The target is a transferase hexapeptide (six repeat-containing) protein from Hyphomicrobiales.

Target sequence: MLVKIRDIPSSLWATAAFRWAGARGAIVIVEGRHPVLYTDGSIKCGRLFLRCKTIAIELGAAKNGSLVVGERVFINTGATIVATHSIELGDHCLIGDLVAIFDSDYHSMEPSRPIRTAPVRLGVNVWVGRSATILPGVTIGDHAVIAAGSMVTDDVPARTLMAGVPARPIRTLDIPDGWRRE

Starting minibinder sequence: MEDFLDEEEVVEFVLIALDFMEELDEDESLSKEEVWSKAVDLAAEEFKRRNPNPKFENADFHFNVEELPR

Computed backbone of the complex, before any changes:
Amino acid sequence: MLVKIRDIPSSLWATAAFRWAGARGAIVIVEGRHPVLYTDGSIKCGRLFLRCKTIAIELGAAKNGSLVVGERVFINTGATIVATHSIELGDHCLIGDLVAIFDSDYHSMEPSRPIRTAPVRLGVNVWVGRSATILPGVTIGDHAVIAAGSMVTDDVPARTLMAGVPARPIRTLDIPDGWRRE
Amino acid sequence: MEDFLDEEEVVEFVLIALDFMEELDEDESLSKEEVWSKAVDLAAEEFKRRNPNPKFENADFHFNVEELPR
């Protein structure tokens, strides 16, 4: 992956911001625009690549939230991933443009019910297609693929292609252990 | 037109700059903005020294304070 020299200050700042928020050892590489980072919560992070081209990425952990990002995760422009409770991305996840991952509904649907808040967890080598949305409480198994524009409302088995609104299983993927998408 | 770094080169630059930031932060005569700006400039020179490649000698590593993230 290539980064313009003029974007290096954004990488330094993002790395410092995450490290100051407790992500010891984080290396956050930014290509393009300055991301919007949320650092009031707990963050653990390996090497992370952010492509912030036309629309800024919103990423981090809000107060009381926990974000855990594995090694060599890639997040594309305009994605929104802000943990208010718990979001975990496994190693080598590829997050497409304008993807949204929510661990909370932010508002109650009814006065008598609490705000729905539940952890979101993505396994290793998960590819989330452009404009897909992942709702609170979803666990996505290793090597799964979420088709572009899909709305994921329920758990996704490993090695499964999901598509639609709401997302449904399309087929099982033949992915050898250790193979990674590029 | 524009010069690029690969992933490992960016990591190297960032780590160098973080080291300079820590060192410069010990000088109480420097504002936070001065620490940031100086660390980036020093990292650019040290990076070029470690990577004696003609493509970096003429690359524009100069960063205005206004171009730095807030």

None of these binders has been made or tested, and all structures and binding effects are computed predictions.

## Round 1: Positions 10 and 14

The predicted effect of V10A and V14A on target engagement is a large loss relative to the starting design. In the binder's first helix, V10 rests against target V3, I8 and I29, and V14 against target S11, L12 and T15. With alanines there, no reliable bound structure emerges. The smaller side chains probably leave this largely nonpolar surface poorly covered. The starting sequence remains the working design.

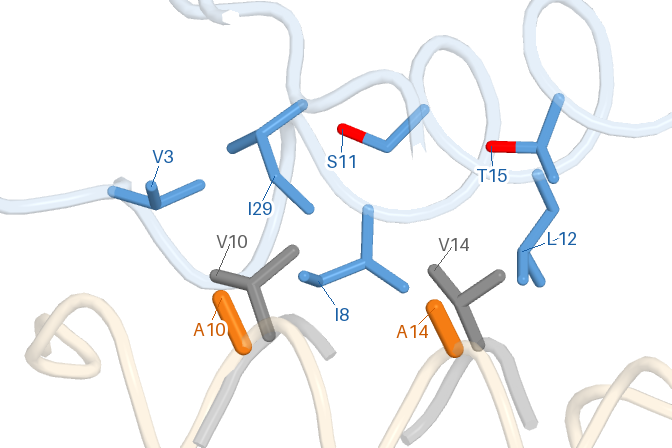
V10A and V14A near target V3, I8, S11, L12, T15 and I29, with old side chains gray, new ones orange and target residues blue. Throughout, dashed lines are the polar contacts of just the one model drawn; a bond that most other predictions lack is treated as absent in the text.

## Round 2: Positions 14 and 69

The changes here are V14Y and P69Y, and predicted binding worsens. Binder Y14 keeps target L12 and T15 and trades S11 for I27, which binder L15 stops touching. In the binder's tail, P69 lies against target P9, S10, W13 and H34, whereas tyrosine finds no lasting contact. Losing the compact proline ring may account for part of the decline. Neither change is kept.

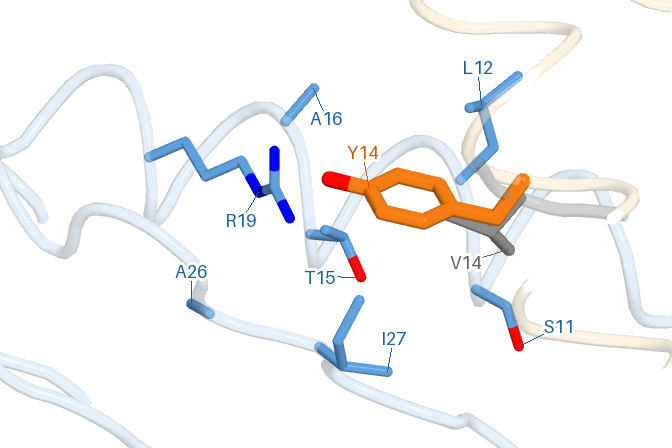
V14Y with target S11, L12, T15 and I27.

## Round 3: Positions 14, 20 and 40

The modelled interaction between the target and the V14M, F20Y, V40I variant is essentially unaffected. Binder M14 retains target S11 and L12 but lets go of T15, and position 20 stays off the interface. In the second helix, I40 settles against target L12, which valine only grazes. Elsewhere, binder E2 loses its salt bridge to target K4. Gains and losses may cancel, and the working design stands.

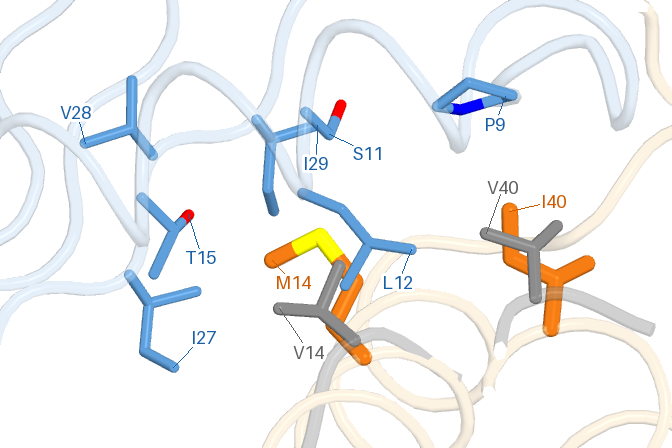
V14M and V40I with target P9, S11, L12 and T15.

## Round 4: Loop positions 63 and 67

After F63L and E67D, the binder is predicted to hold the target more tightly than the working design does. Binder F63 covers target I5, R6 and P9; leucine keeps only P9, while binder F56 and A59 now meet I5. Binder E67 has no lasting contact, but D67 lies against target H34 and makes a backbone hydrogen bond to target W13. The loop seems to reseat itself, though the credit cannot be divided. Both changes enter the working design.

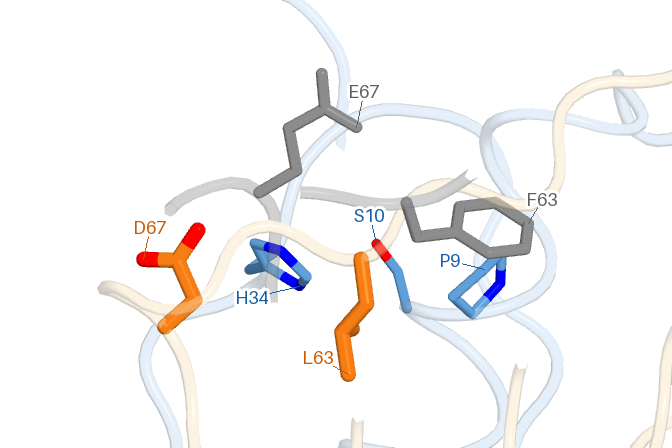
F63L and E67D near target P9, S10 and H34, with the old binder laid onto the new pose.

## Round 5: Positions 4 and 15

Versus the working design, F4W with L15Y is predicted to bind far worse. Binder F4, on a short strand, lies across target L2, V3 and K4, and helical L15 has touched target I27. The variant cannot be placed on the target with confidence. Either larger side chain could crowd its site, and both are discarded.

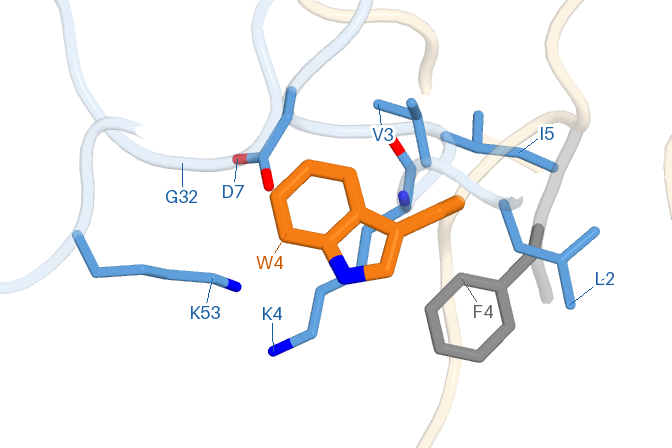
F4W near target L2, V3 and K4, with the variant laid onto the earlier design's pose.

## Round 6: Positions 6 and 8

With D6Q and E8M, computed target engagement falls sharply. Binder D6 only brushes target M1 and L2, but binder E8 forms a salt bridge with target R47. No dependable complex is obtained. The changes remove negative charge beside a positive part of the target, a plausible cause since methionine cannot form an ion pair. The working design keeps both acids.

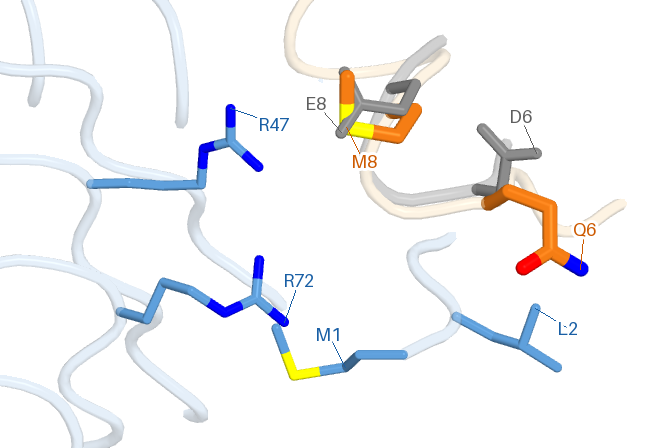
D6Q and E8M with target M1, L2, R47 and R72.

## Round 7: Positions 8 and 14

Next come E8W and V14F, and predicted binding worsens greatly. Again the binding mode is unresolved. Tryptophan cannot reproduce the salt bridge from binder E8 to target R47, and phenylalanine brings a rigid ring to the space binder V14 fills beside target S11, L12 and T15. Lost charge, crowding or both may be responsible, and neither change is retained.

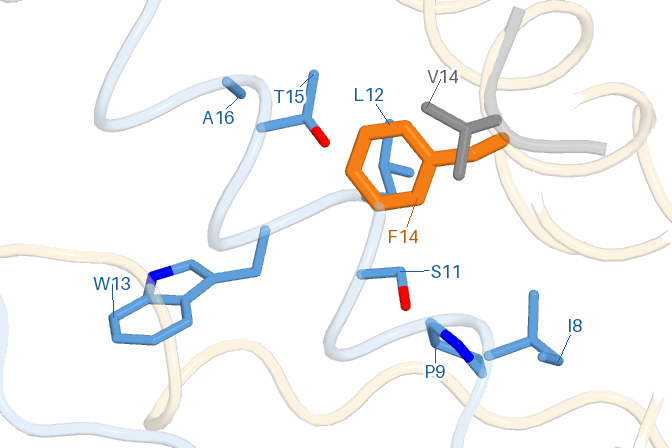
V14F near target S11, L12 and T15, with the variant laid onto the earlier design's pose.

## Round 8: Positions 14, 36 and 62

The predicted interaction between the target and the V14Q, W36F, H62R variant benefits. Binder Q14 still packs against target S11 and L12, and its amide adds hydrogen bonds to target T15 and the backbone of V28. Glutamine thus appears to suit a site where polar groups border nonpolar surface.

In the second helix, F36 keeps target L12 and W13 and exchanges A16 for P9, while R62 remains peripheral. Along the loop, binder L63 and N64 engage target R6, and binder V65 meets target P9. No change is tested alone, and all three pass into the working design.

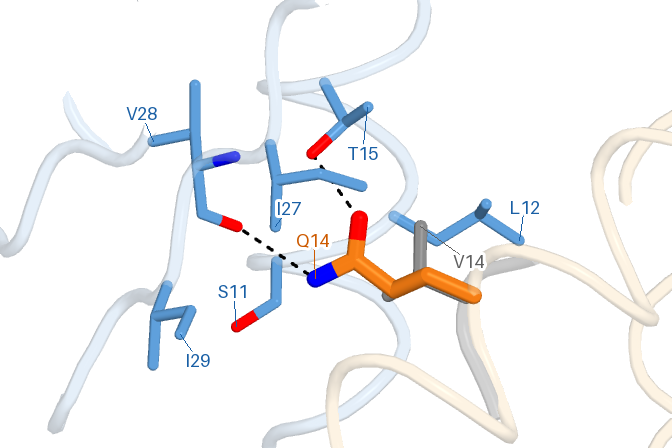
V14Q with target S11, L12, T15 and V28.

## Round 9: The strand

After F4W and L5G, the binder is expected to hold the target much more loosely. Binder L5 pairs its backbone with target V3 and packs against target I5 and I8; glycine does neither. Binder W4 ends up at target I29 and E31, away from the L2, V3 and K4 surface that phenylalanine covers. The strand appears to have slipped, perhaps because glycine is flexible and offers no side chain to bury. The working design is unchanged.

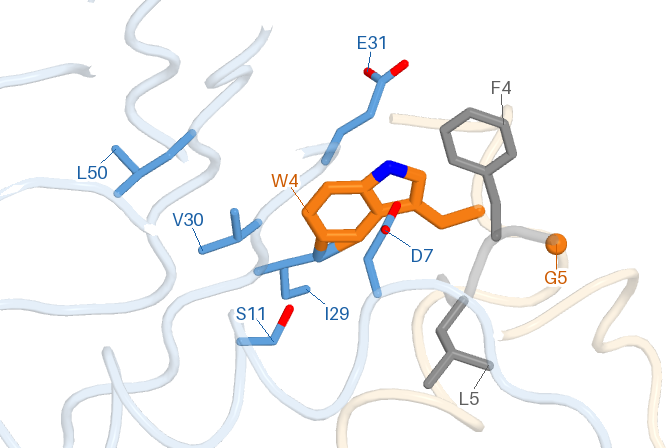
F4W and L5G near target I29 and E31, with the old binder laid onto the new pose.

## Round 10: Positions 20 and 21

Compared with the working design, F20Y with M21Q binds worse in the prediction. Binder position 20 remains out of contact. Binder M21, late in the first helix, packs against target L12 and W20, whereas glutamine merely skims target L12 and A16. A polar amide is probably a poor substitute for methionine on this hydrophobic patch. Both changes are dropped.

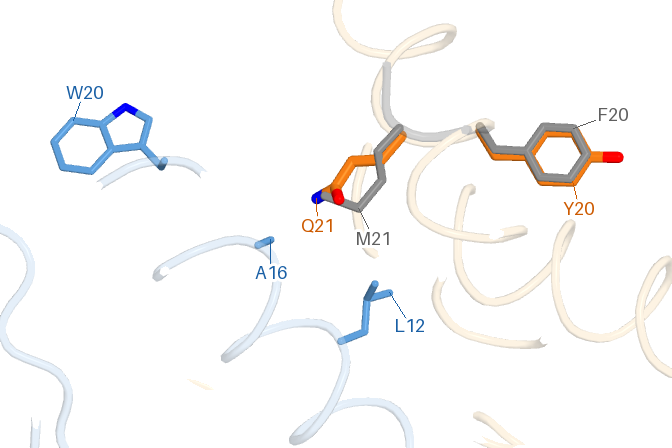
M21Q and F20Y with target L12, A16 and W20.

## Round 11: Positions 40 and 59

The computed effect of V40I and A59I on target engagement is an improvement. Binder I40 again closes on target L12. In the loop, I59 takes over alanine's contact with target I5, while binder F56 and F61 withdraw from that residue. Binder E7 also regains a backbone hydrogen bond with target M1.

Larger aliphatic side chains plausibly fill these nonpolar sites better. V40I brought no net gain in round 3, which hints at a role for A59I, but the accompanying residues differ. Both changes join the working design.

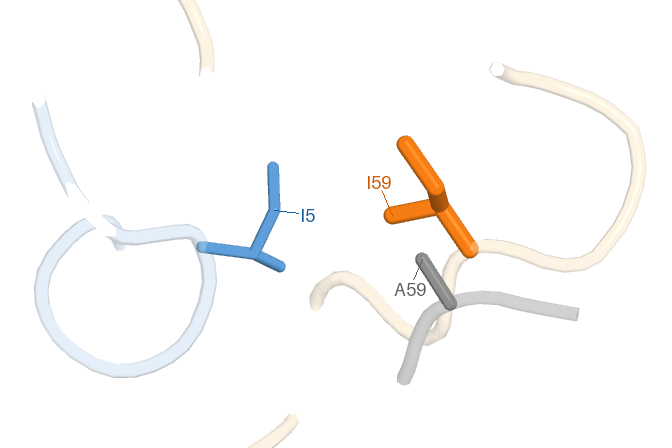
A59I with target I5.

## Round 12: Positions 7 and 64

This round tests E7D and N64F, and modelled binding worsens severely. At the start of the first helix, D7 preserves glutamate's contacts: the backbone bond to target M1, salt bridges to R47 and R72, and packing against F49. In the loop, F64 loses asparagine's hydrogen bond to the backbone of target R6, and binder L63 leaves R6 too. This points toward the loop, although a cost from the shorter acid cannot be excluded. Neither change is adopted.

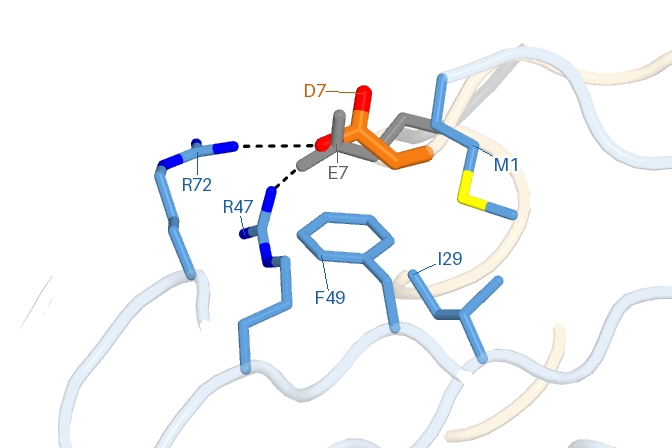
E7D with target M1, R47, F49 and R72.

## Round 13: Positions 14 and 17

The interaction between the target and the Q14I, A17L variant is predicted to suffer. Binder I14 touches target T15 and I27 but cannot make glutamine's hydrogen bonds to T15 and V28. Binder L17 meets target L12, as alanine does, while neighbouring binder L18 loses target L12 and A16. Extra hydrophobic bulk apparently fails to replace the polar contacts and may disturb the helix's fit. Q14 and A17 stay.

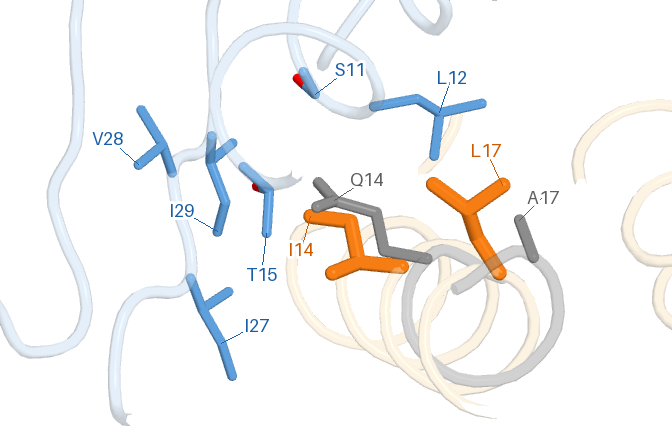
Q14I and A17L with target S11, L12, T15, I27 and V28.

## Round 14: Positions 3, 11 and 13

After D3S, V11P and F13L, the binder's predicted hold is far looser, and no trustworthy pose remains. In the working design, binder D3 bonds through its backbone to target I5, binder V11 touches target I27, and binder F13 covers target I8. Proline is a natural suspect because it lacks the backbone NH that a helix needs, but the changes are not separated. All are set aside.

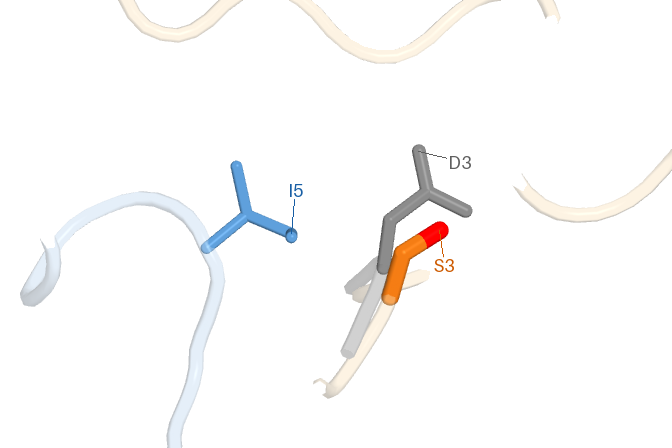
D3S with target I5.

## Round 15: Positions 7, 62 and 63

Versus the working design, the E7D, R62F, L63S variant is computed to bind far worse. This time binder D7 stays near target M1 and F49 but loses the salt bridges to R47 and R72. Binder F62 gives up a marginal contact with target P9, and S63 scarcely reaches target R6, which leucine packs against. As in round 12, a shorter acid coincides with reduced contact at R6, so either may matter. The changes are not kept.

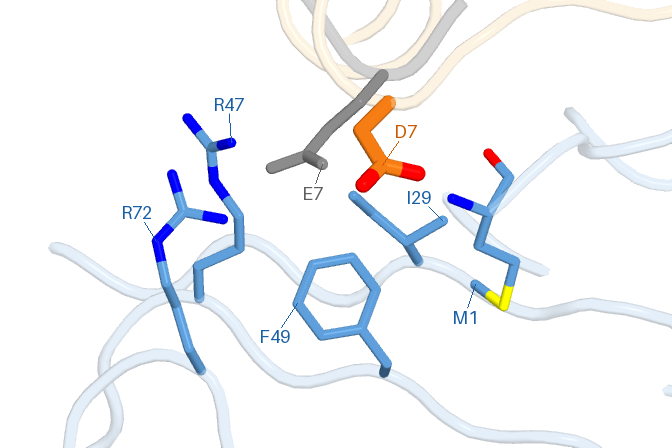
E7D with target M1, R47, F49 and R72.

## Round 16: Positions 5 and 11

Under L5S and V11L, predicted target engagement drops steeply. The complex cannot be modelled with confidence. Serine is small and polar where binder L5 packs against target I5 and I8, and leucine adds bulk where binder V11 meets target I27. Together with round 9, this suggests that the strand needs a hydrophobic anchor at position 5. The working design carries on unaltered.

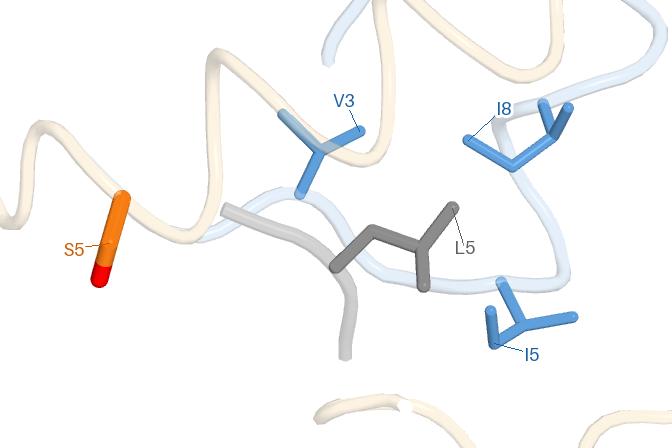
L5S near target V3, I5 and I8, with the variant laid onto the earlier design's pose.

## Round 17: Positions 5 and 61

The pair examined here is L5F and F61V, and expected binding worsens. Binder F5 keeps the backbone bond to target V3 and the packing against I5 and I8, while V61 loses only slight contacts with target I5 and P9. These local differences explain little. Nearby, however, binder E2 and L63 lose target R6, and binder E7 loses its backbone bond to target M1, suggesting a small shift in fit. Neither change is carried forward.

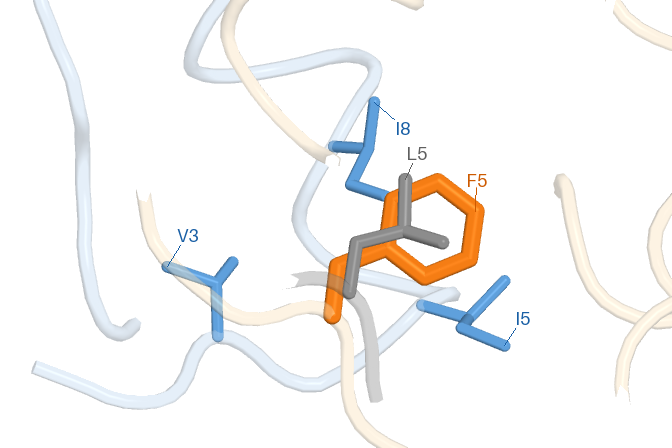
L5F with target V3, I5 and I8.

## Round 18: Positions 21 and 69

The modelled interaction between the target and the M21Y, P69F variant suffers. Binder M21 touches target L12, and binder P69 touches target W13 and H34, but neither aromatic replacement keeps a lasting contact. As in round 2, a large ring seems unable to take proline's place in the tail. Both changes are left out.

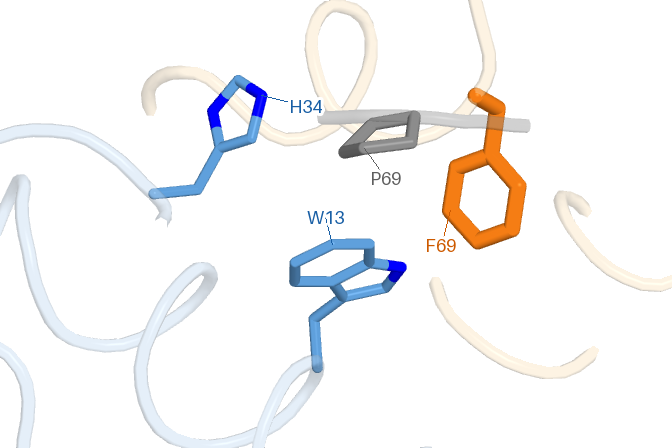
P69F with target W13 and H34.

## What the target wants from a binder

The best design overall comes from round 11. It carries V14Q, W36F, V40I, A59I, H62R, F63L and E67D, has a confidently modelled interface, and is predicted to bind far better than the starting design.

Final sequence: MEDFLDEEEVVEFQLIALDFMEELDEDESLSKEEVFSKAIDLAAEEFKRRNPNPKFENIDFRLNVEDLPR

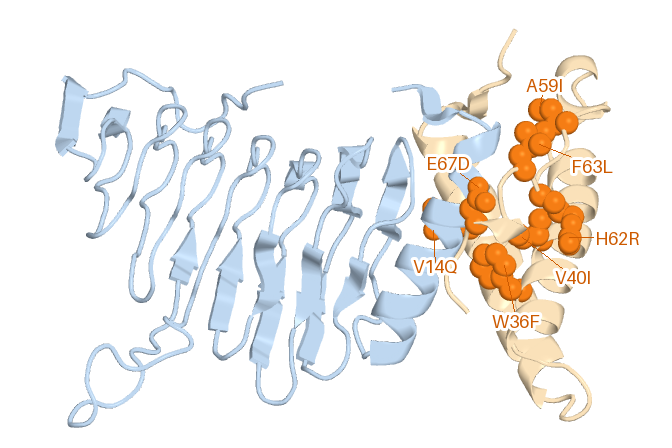
The whole final complex, with the target pale blue, the binder pale orange and side chains that differ from the start as orange spheres.

Because every round combines changes, preferences at single positions are inferences. The predictions favor a short binder strand paired with target V3, with F4 and L5 as hydrophobic anchors, followed by the glutamates E7, facing target R47 and R72, and E8, facing R47.

Along the first helix, they favor nonpolar binder residues V10, V11, F13 and L15 over target V3, I8 and I27, with Q14 supplying hydrogen bonds to target T15 and V28. Binder A17, L18, M21, F36 and I40 surround target L12. In the loop and tail, they favor binder I59 on target I5, binder L63 and N64 at target R6, and binder L68 and P69 against target W13 and H34.

The predictions argue against small or polar residues at binder position 5, tryptophan at 4, a shorter acid at 7, loss of charge at 8, alanines at 10 and 14 together, proline within the first helix, and aromatic rings at 14, 21, 64 or 69.